A proline in a loop of the DinB-like domain-containing protein from Paenibacillus mucilaginosus marked the site studied here, lying where both helices of an 87-residue minibinder met this target.

Target sequence: MTTLREARQALWESVEGLSGDQLEQRVGESWSVLGNIEHLYAMELFVAEALRGVLQAPAGEAAAPKDLGSLLDRSVKYNAPPFGHPSGKIGSLEEAKQRLEESLVQLETVFSSVPESQEGSGYSMPHPVYGILSAAQWEELLALHILRHSAQIEELRSELAS

Starting binder sequence: KKKKLKKMLKLLEEFLEWFLRTMKRFLKSFLKKSDDDDDDDDDDDDDDDDDDLKKLLRALIFMAKLFIKWLYMVLEVYSDDDDDDLL

Predicted structure:
Amino acid sequence: MTTLREARQALWESVEGLSGDQLEQRVGESWSVLGNIEHLYAMELFVAEALRGVLQAPAGEAAAPKDLGSLLDRSVKYNAPPFGHPSGKIGSLEEAKQRLEESLVQLETVFSSVPESQEGSGYSMPHPVYGILSAAQWEELLALHILRHSAQIEELRSELAS
Amino acid sequence: KKKKLKKMLKLLEEFLEWFLRTMKRFLKSFLKKSDDDDDDDDDDDDDDDDDDLKKLLRALIFMAKLFIKWLYMVLEVYSDDDDDDLL
């Protein structure tokens, strides 16, 4: 299982060598590189905040197993919610790294507070595609989400080179 | 189009059931704290009860706001506009 830190490493490799102009450039209707990263940041903040609230209630029933790896299949397409849309709030790669470090700290804090016992699997919340996911499944999904957007960035990078 | 609607309604049913069960557990947790207070013979004033009620209401409001965000996520996932780059 890819960790959130390993997924970030893949993300930073996907943007290596791009100029400031290329980081902001759009191709067609696609988000820019920085737009993709701003989206990742917004969704990570949402998950951290949501899980913090859910953890205040007692654990419920364990979440069912899911095939989360299907998120890497980019032939299946989804629209982001309005609160996940980039709006130009990240203007540089240095700012992008700072923002994703902030959200990583919040995620690691909330995930470390989940009991490692069987009880921990009863802390869950819904995902619009996969249904009810446990905290551990959310952690795995967030790493896959970064990898999905890293592939999206590599495609954009290929378009910028042509 | 009927397949997308059925999937959306099933997902919404699952979200609603999860929300209600979570809220019930949340309320039961608060009621258990109230029952534990009965073991103490202290003549506590009403201010403690007001603070507990405010904490409960704030938690309920937070969960309601979260549920609204989940509804927006479902709406976008099942919209007819299929722009992949937005997710």

That proline, Pro128, belonged to a largely nonpolar stretch of the target running from Ser124 to Ile132. The binder's first helix also reached the target loop around Pro58, its second covered target Phe46, and its aspartate-rich tail lay beside target Asn79. All structures, and every gain, loss or lack of effect described, were computed estimates rather than measurements. Each variant was built from and compared with the template, the best design up to that point. Replacements always refer to binder residues.

## Variant 1: Trp18 and three tail aspartates

The first variant combined p.Trp18Phe, p.Asp83Ser, p.Asp84Gly and p.Asp85Asn. Trp18 had rested against target Val54, Met125, Pro126 and Ile132 and hydrogen-bonded to the Ser124 backbone. Asp83 and Asp85 had bonded to target Asn79 and Gln152 respectively, while Asp84 made little contact. The variant was a poorer predicted binder. Phe18, lacking the indole NH, lost the Ser124 bond as well as the Val54 contact, which may have outweighed a new bond from Asn85 to target Trp31.

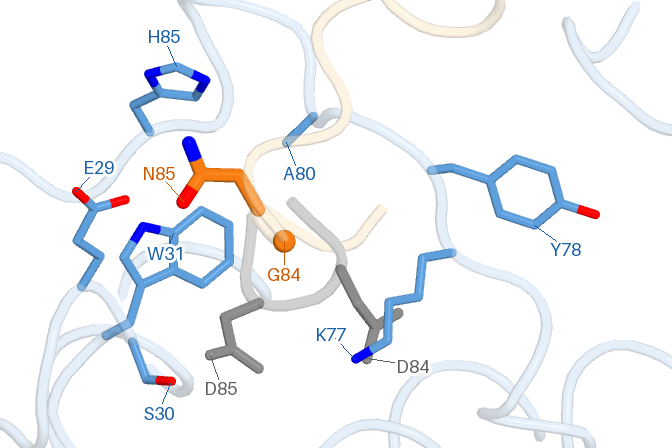
The p.Asp85Asn and p.Asp84Gly sites, with old side chains in gray, new ones in orange and target residues, including Trp31, Tyr78 and Ala80, in blue. These views use one predicted model apiece and draw its polar contacts as dashes; the text follows the consensus of the predictions, so the two can differ.

## Variant 2: Asp81

The replacement p.Asp81Phe altered a tail residue whose backbone had bonded to target Asn79. It was predicted to be neutral. The ring found no stable partner, suggesting that the lost bond had contributed little.

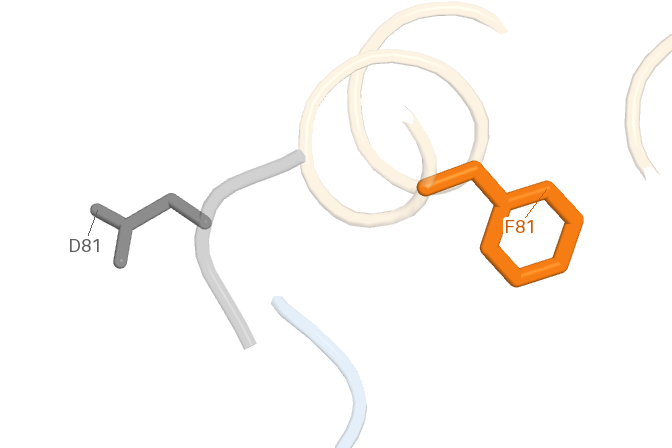
The p.Asp81Phe site, with the old binder overlaid on the new pose and no target residue near enough to draw.

## Variant 3: Leu87

In p.Leu87Gln, an amide replaced the terminal leucine, which had only brushed target His39, Ala80, His145 and His149. Predicted binding was essentially unchanged. Gln87 merely grazed target Glu29, so one loosely held residue had apparently succeeded another.

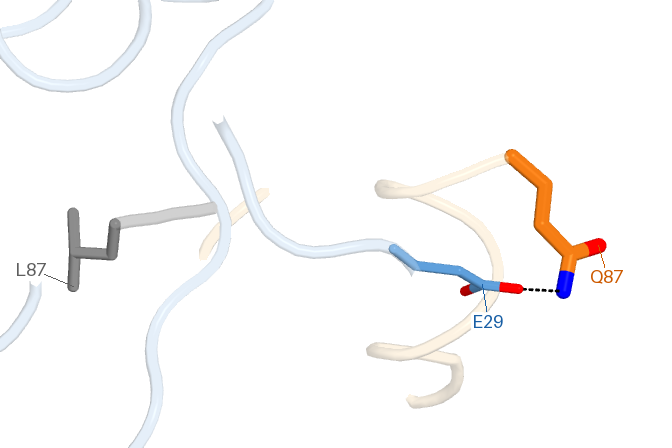
The p.Leu87Gln site beside target Glu29, with the old binder overlaid on the new pose.

## Variant 4: Leu11, Phe15, Asp81 and Asp83

Here p.Leu11Trp and p.Phe15Leu accompanied p.Asp81Leu and p.Asp83Asn. Leu11 had touched target Pro128, Phe15 had covered target Pro126 and His127, and both aspartates had made backbone bonds to target Asn79. The set was predicted to be neutral. Trp11 spread across target Pro128 to Gly131 and gained a hydrogen bond, whereas Leu15 lost His127 and Asn83 lost its bond. These gains and losses may have cancelled.

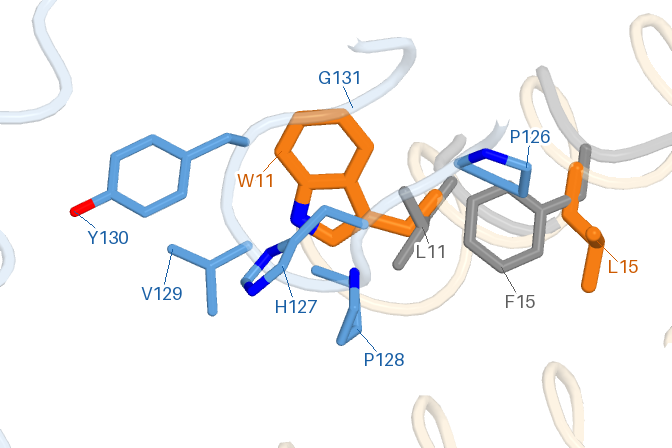
The p.Leu11Trp and p.Phe15Leu sites along target Pro126 to Gly131.

## Variant 5: Asp84 and Leu86

The pair p.Asp84Gly and p.Leu86Asp changed two tail residues with only glancing contacts, including target Tyr78. The result was a better predicted binder and became the template. Asp86 formed a salt bridge with target Arg148 and a backbone bond to target His39, while Gly84 had no lasting contact. Charge pairing was a plausible cause, although glycine's flexibility may also have helped the tail settle.

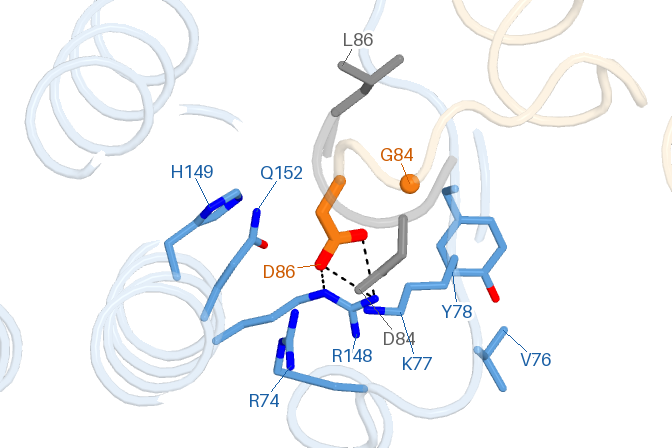
The p.Leu86Asp and p.Asp84Gly sites near target Lys77, Tyr78, Arg148 and His149.

## Variant 6: Lys69 and Asp86

Two charges were removed by p.Lys69Met and p.Asp86Ile. Lys69 had lain against target Phe46 and Phe83, and Asp86 had paired with target Arg148. The combination was predicted to be deleterious. Met69 kept both aromatic neighbours, but Ile86 could not form the salt bridge, and binder Trp70 lost contact with target Met125 and its bond to Pro126. The missing charge pair was a likely contributor, though it was not tested alone.

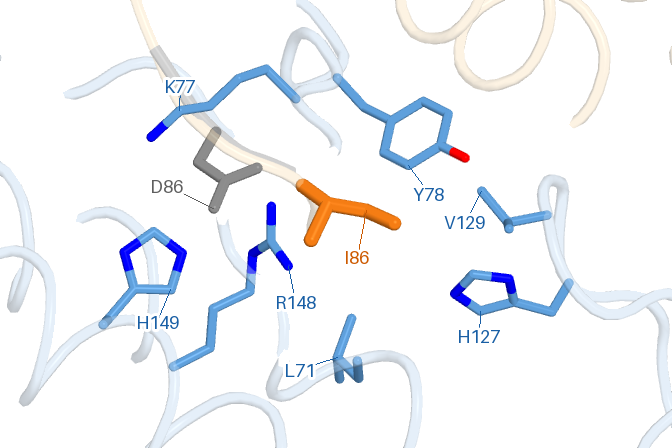
The p.Asp86Ile site near target Tyr78, Arg148 and His149.

## Variant 7: Asp81 and Asp82

The replacements p.Asp81Glu and p.Asp82Phe affected residues that, in this template, only skimmed target Asn79. Their predicted effect was neutral. Both new side chains remained just as peripheral, which probably explained the tolerance of added length and bulk.

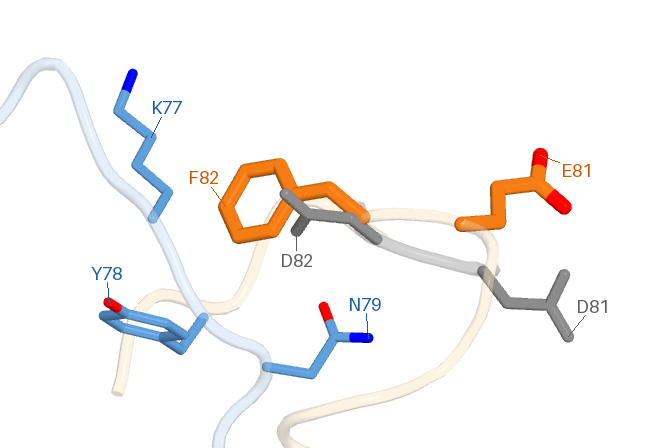
The p.Asp82Phe and p.Asp81Glu sites beside target Lys77, Tyr78 and Asn79.

## Variant 8: Arg25 and Asp81

This variant carried p.Arg25Lys and p.Asp81Tyr. Arg25 had stretched along target Pro58, Ala59 and Gly60, bonding to the Pro58 backbone, while Asp81 made little contact. Predicted binding stayed about the same. Lys25 touched only Pro58 but preserved the hydrogen bond, and Tyr81 settled against target Lys77 to Asn79. Lysine, another long, positively charged donor, seemed adequate in this combination.

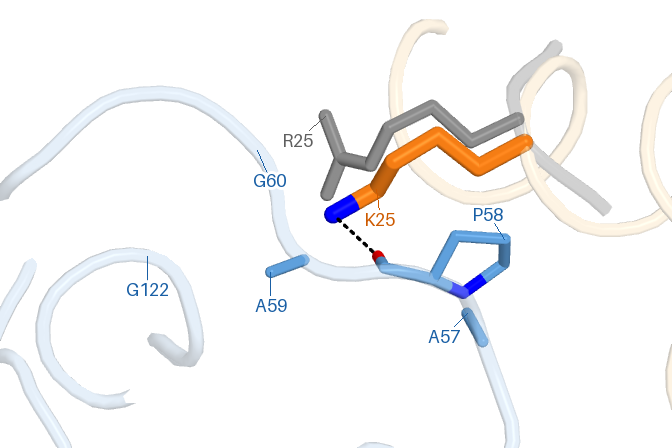
The p.Arg25Lys site beside target Ala57 to Gly60.

## Variant 9: Asp83 and Leu87

Next came p.Asp83Thr and p.Leu87Met. Asp83 had been scarcely engaged, whereas Leu87 now touched target Pro81 and made backbone bonds to target Tyr78 and His145. The pair was predicted to be neutral. Thr83 bonded to target Asn79 as binder Glu76 lost its own bond there, and Met87 reached target Tyr78, Ala80 and Pro128. The contacts did not explain why this extra packing brought no gain.

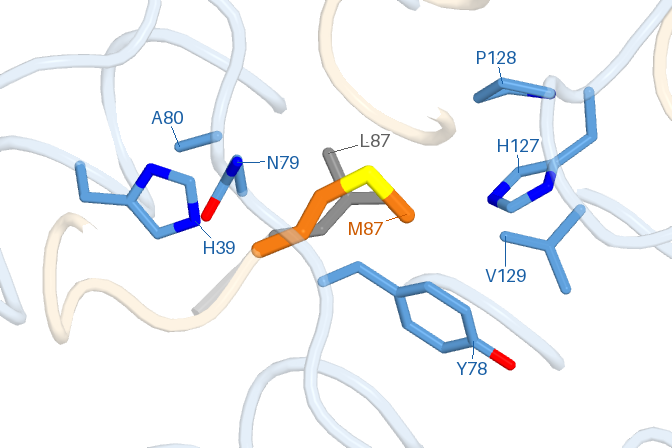
The p.Leu87Met site among target His39, Tyr78, Ala80 and Pro128.

## Variant 10: Phe15, Arg25, Phe62 and Trp70

Both helices changed with p.Phe15Pro, p.Arg25Met, p.Phe62Leu and p.Trp70Met. Phe15 had touched target Pro126, Arg25 the target's Pro58 loop, Phe62 target Glu49 and Gly53, and Trp70 target Phe46, Met125 and Pro126. This was a far poorer predicted binder. Both methionines lost their predecessors' hydrogen bonds, Met70 no longer reached Phe46, and Leu62 lost Gly53. Proline, having no backbone NH, may also have disrupted the first helix, but the effects could not be separated.

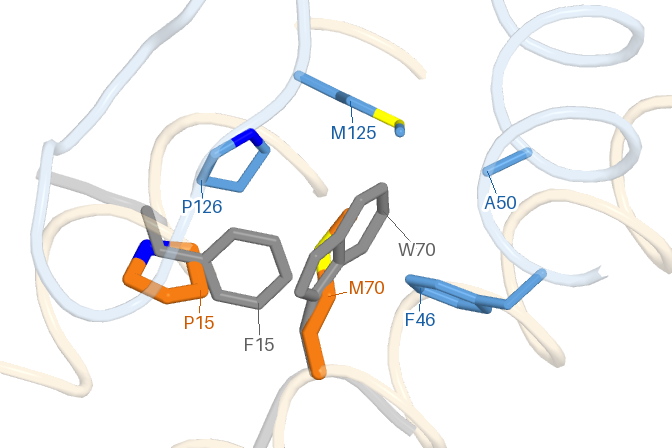
The p.Trp70Met and p.Phe15Pro sites with target Phe46, Ala50, Met125 and Pro126.

## Variant 11: Trp18, Met63, Trp70 and Tyr78

The replacements were p.Trp18Thr, p.Met63Ile, p.Trp70Phe and p.Tyr78Ile. Both tryptophans had pressed against target Met125 and Pro126, while binder Met63 and Tyr78 had grazed target Val54 and Pro128 respectively. The set was predicted to be strongly deleterious, and the binder could not be placed reliably on the target. Threonine was perhaps too small to fill the space of Trp18, but there were no dependable contacts to confirm this.

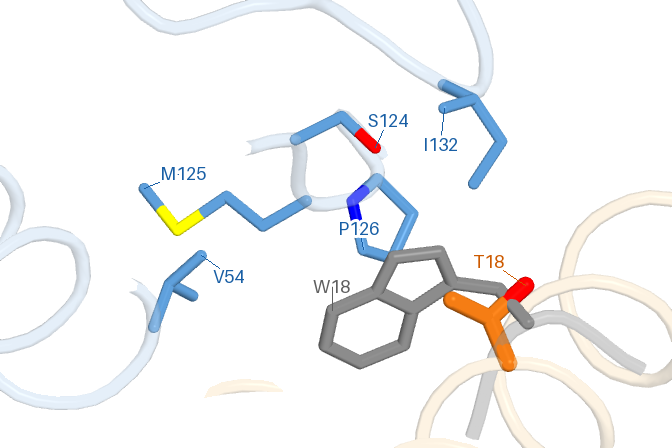
The p.Trp18Thr site with target Val54, Ser124, Met125, Pro126 and Ile132.

## Variant 12: Glu14, Trp18, Asp85 and Asp86

In this variant, p.Glu14Trp and p.Trp18Gln joined p.Asp85Leu and p.Asp86Ser. The original residues had made polar contacts with target Ile132, Ser124, Trp31 and Arg148, in that order. A much poorer predicted binder resulted, again with an uncertain binding arrangement. Removing both a broad aromatic face and the tail's charge pair might have loosened two separate attachments.

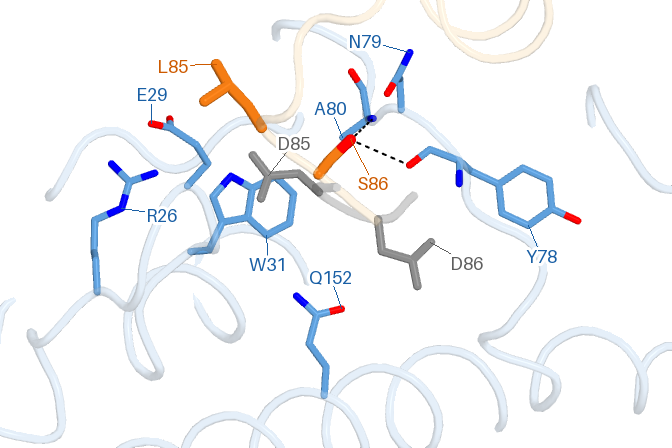
The p.Asp86Ser and p.Asp85Leu sites with target Glu29, Trp31, Tyr78 and Gln152.

## Variant 13: Leu11, Lys28, Asp85 and Leu87

This set comprised p.Leu11Ala, p.Lys28Glu, p.Asp85Asn and p.Leu87Phe. Leu11 had touched target Pro128, Asp85 target Trp31 and Leu87 target Pro81, while Lys28 had no regular partner. The combination was predicted to be beneficial and was carried forward as the template. Phe87 nestled among target His39, Met43 and Tyr78 to Pro81. Asn85, whose amide can donate hydrogen bonds, added one to the Trp31 backbone. Since Ala11 and Glu28 made little or no contact, firmer anchoring of the tail was the likeliest explanation, although no replacement was isolated.

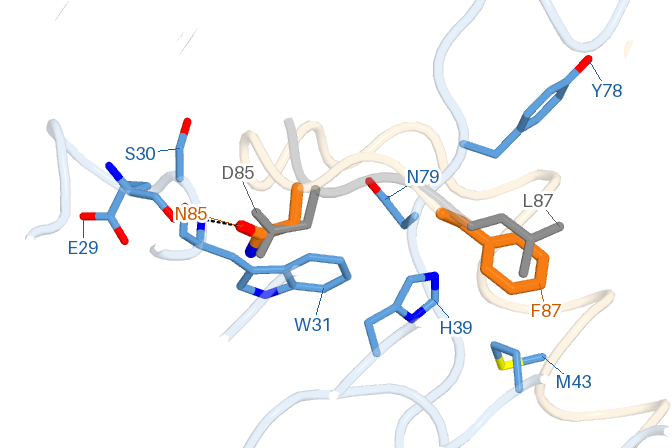
The p.Leu87Phe and p.Asp85Asn sites with target Trp31, His39, Met43 and Tyr78.

## Variant 14: Glu14, Lys69, Trp70 and Val77

The new template received p.Glu14Ile, p.Lys69Ile, p.Trp70Leu and p.Val77Ala. Glu14 had brushed target Ile132, Lys69 had lain on target Phe46 and Phe83, Trp70 on target Pro126 and Pro128, and Val77 on target Tyr78 and Pro128. The predicted effect was severely deleterious. Both isoleucines made packing contacts, but Leu70 scarcely reached the target, Ala77 disengaged and binder Met73 lost target Phe46. The second helix appeared to have loosened at several points together.

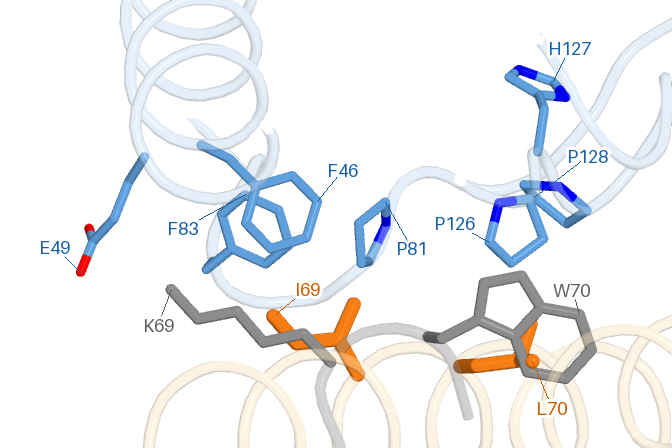
The p.Lys69Ile and p.Trp70Leu sites with target Phe46, Phe83, Pro126 and Pro128.

## Variant 15: Glu14

The replacement p.Glu14Ile was then made alone, where glutamate had lightly touched target Gly131 and Ile132. It was predicted to be neutral. Ile14 made a closer nonpolar contact with Ile132, evidently of little value, and was unlikely by itself to have caused the preceding decline.

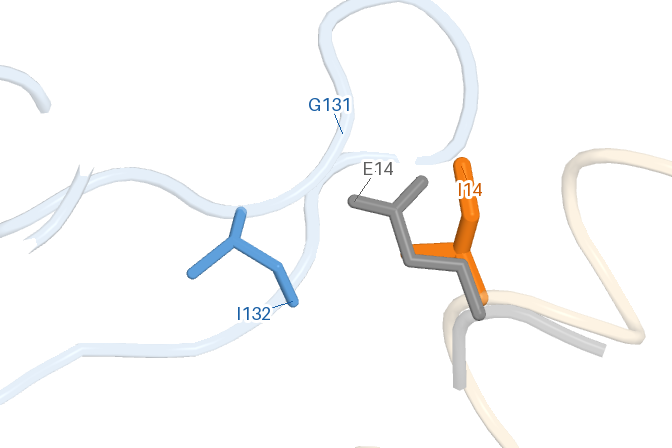
The p.Glu14Ile site beside target Gly131 and Ile132.

## Variant 16: Trp70

Also made alone, p.Trp70Leu removed the indole that had rested on target Pro126 and Pro128. This variant was a better predicted binder and became the template. Leu70 fitted against target Met125 and Pro126, binder Phe15 gained target His127 and Pro128, and binder Leu66 regained target Ala50. The smaller hydrophobic side chain probably let its neighbours sit closer. The decline in variant 14 therefore pointed to p.Lys69Ile, p.Val77Ala or an interaction among the replacements.

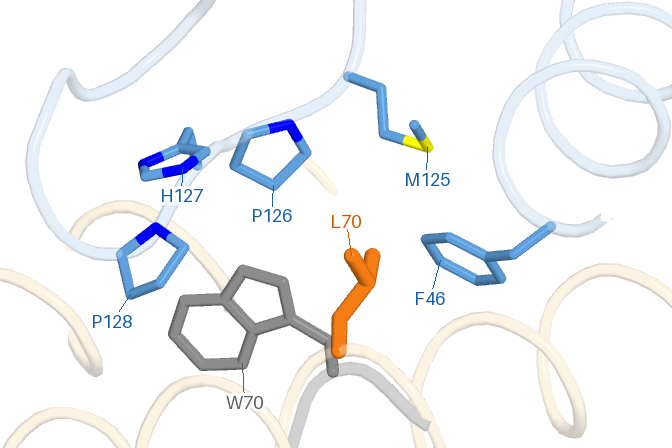
The p.Trp70Leu site with target Phe46 and Met125 to Pro128.

## Variant 17: Ala11, Glu14, Arg25 and Phe26

The first helix received p.Ala11Glu, p.Glu14Ala, p.Arg25Phe and p.Phe26Met. Ala11 had grazed target Pro128, Glu14 had touched target Ile132, Arg25 had bonded to target Pro58, and Phe26 had covered target Gln56 and Ala57. The variant was a far poorer predicted binder. Phe25 could not donate the hydrogen bond and lost target Ala59 and Gly60, Met26 lost Gln56, and binder Trp18 lost target Val54. With Glu11 and Ala14 hardly engaged, reduced contact along this helix was the probable cause.

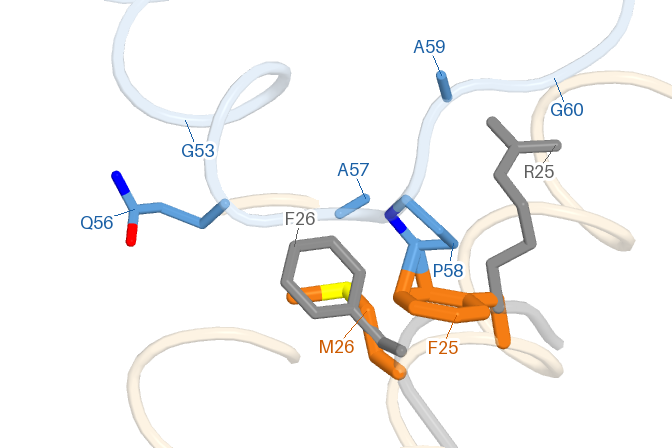
The p.Arg25Phe and p.Phe26Met sites along target Gln56 to Gly60.

## The final design and the target's preferences

Variant 16 was the best design overall, a far better predicted binder than the start, with a confidently modelled interface. It carried p.Leu11Ala, p.Lys28Glu, p.Trp70Leu, p.Asp84Gly, p.Asp85Asn, p.Leu86Asp and p.Leu87Phe.

Final binder sequence: KKKKLKKMLKALEEFLEWFLRTMKRFLESFLKKSDDDDDDDDDDDDDDDDDDLKKLLRALIFMAKLFIKLLYMVLEVYSDDDDGNDF

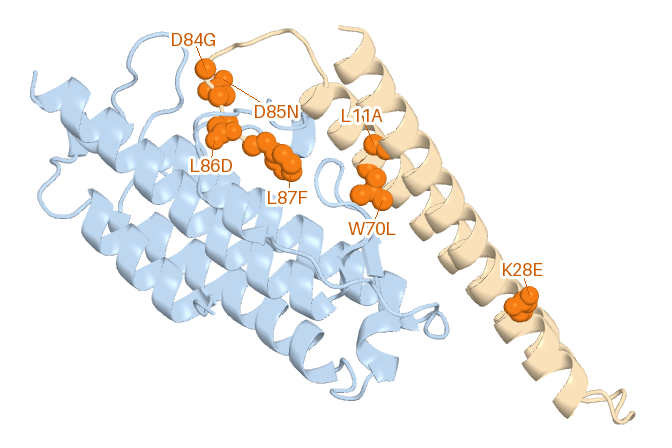
The final complex, with the target in pale blue, the binder in pale orange and side chains that differ from the start as orange spheres.

The predictions favored hydrophobic coverage of the target's Met125 to Pro128 segment by binder Phe15, Trp18, Leu70, Met73 and Val77. Tryptophan at 18 offered both a broad surface and a hydrogen bond, whereas at 70 leucine was preferred to tryptophan, the only gain traced to a single replacement. Alongside, binder Phe62, Leu66 and Lys69 covered the target helix bearing Phe46, while a long hydrogen-bond donor at 25 and phenylalanine at 26 met the region around target Pro58.

In the binder's tail, the favored combination was glycine at 84, an amide at 85 for target Trp31, a carboxylate at 86 for target Arg148, and an aromatic ring at 87 beside target His39 and Met43. Binder positions 11, 14 and 81 to 83 tolerated change. The predictions disfavored variants that replaced Trp18 or Asp86, put proline in the first helix, made position 25 or 69 nonpolar, or shortened Val77, although each of these cautions rested on replacements made in combination.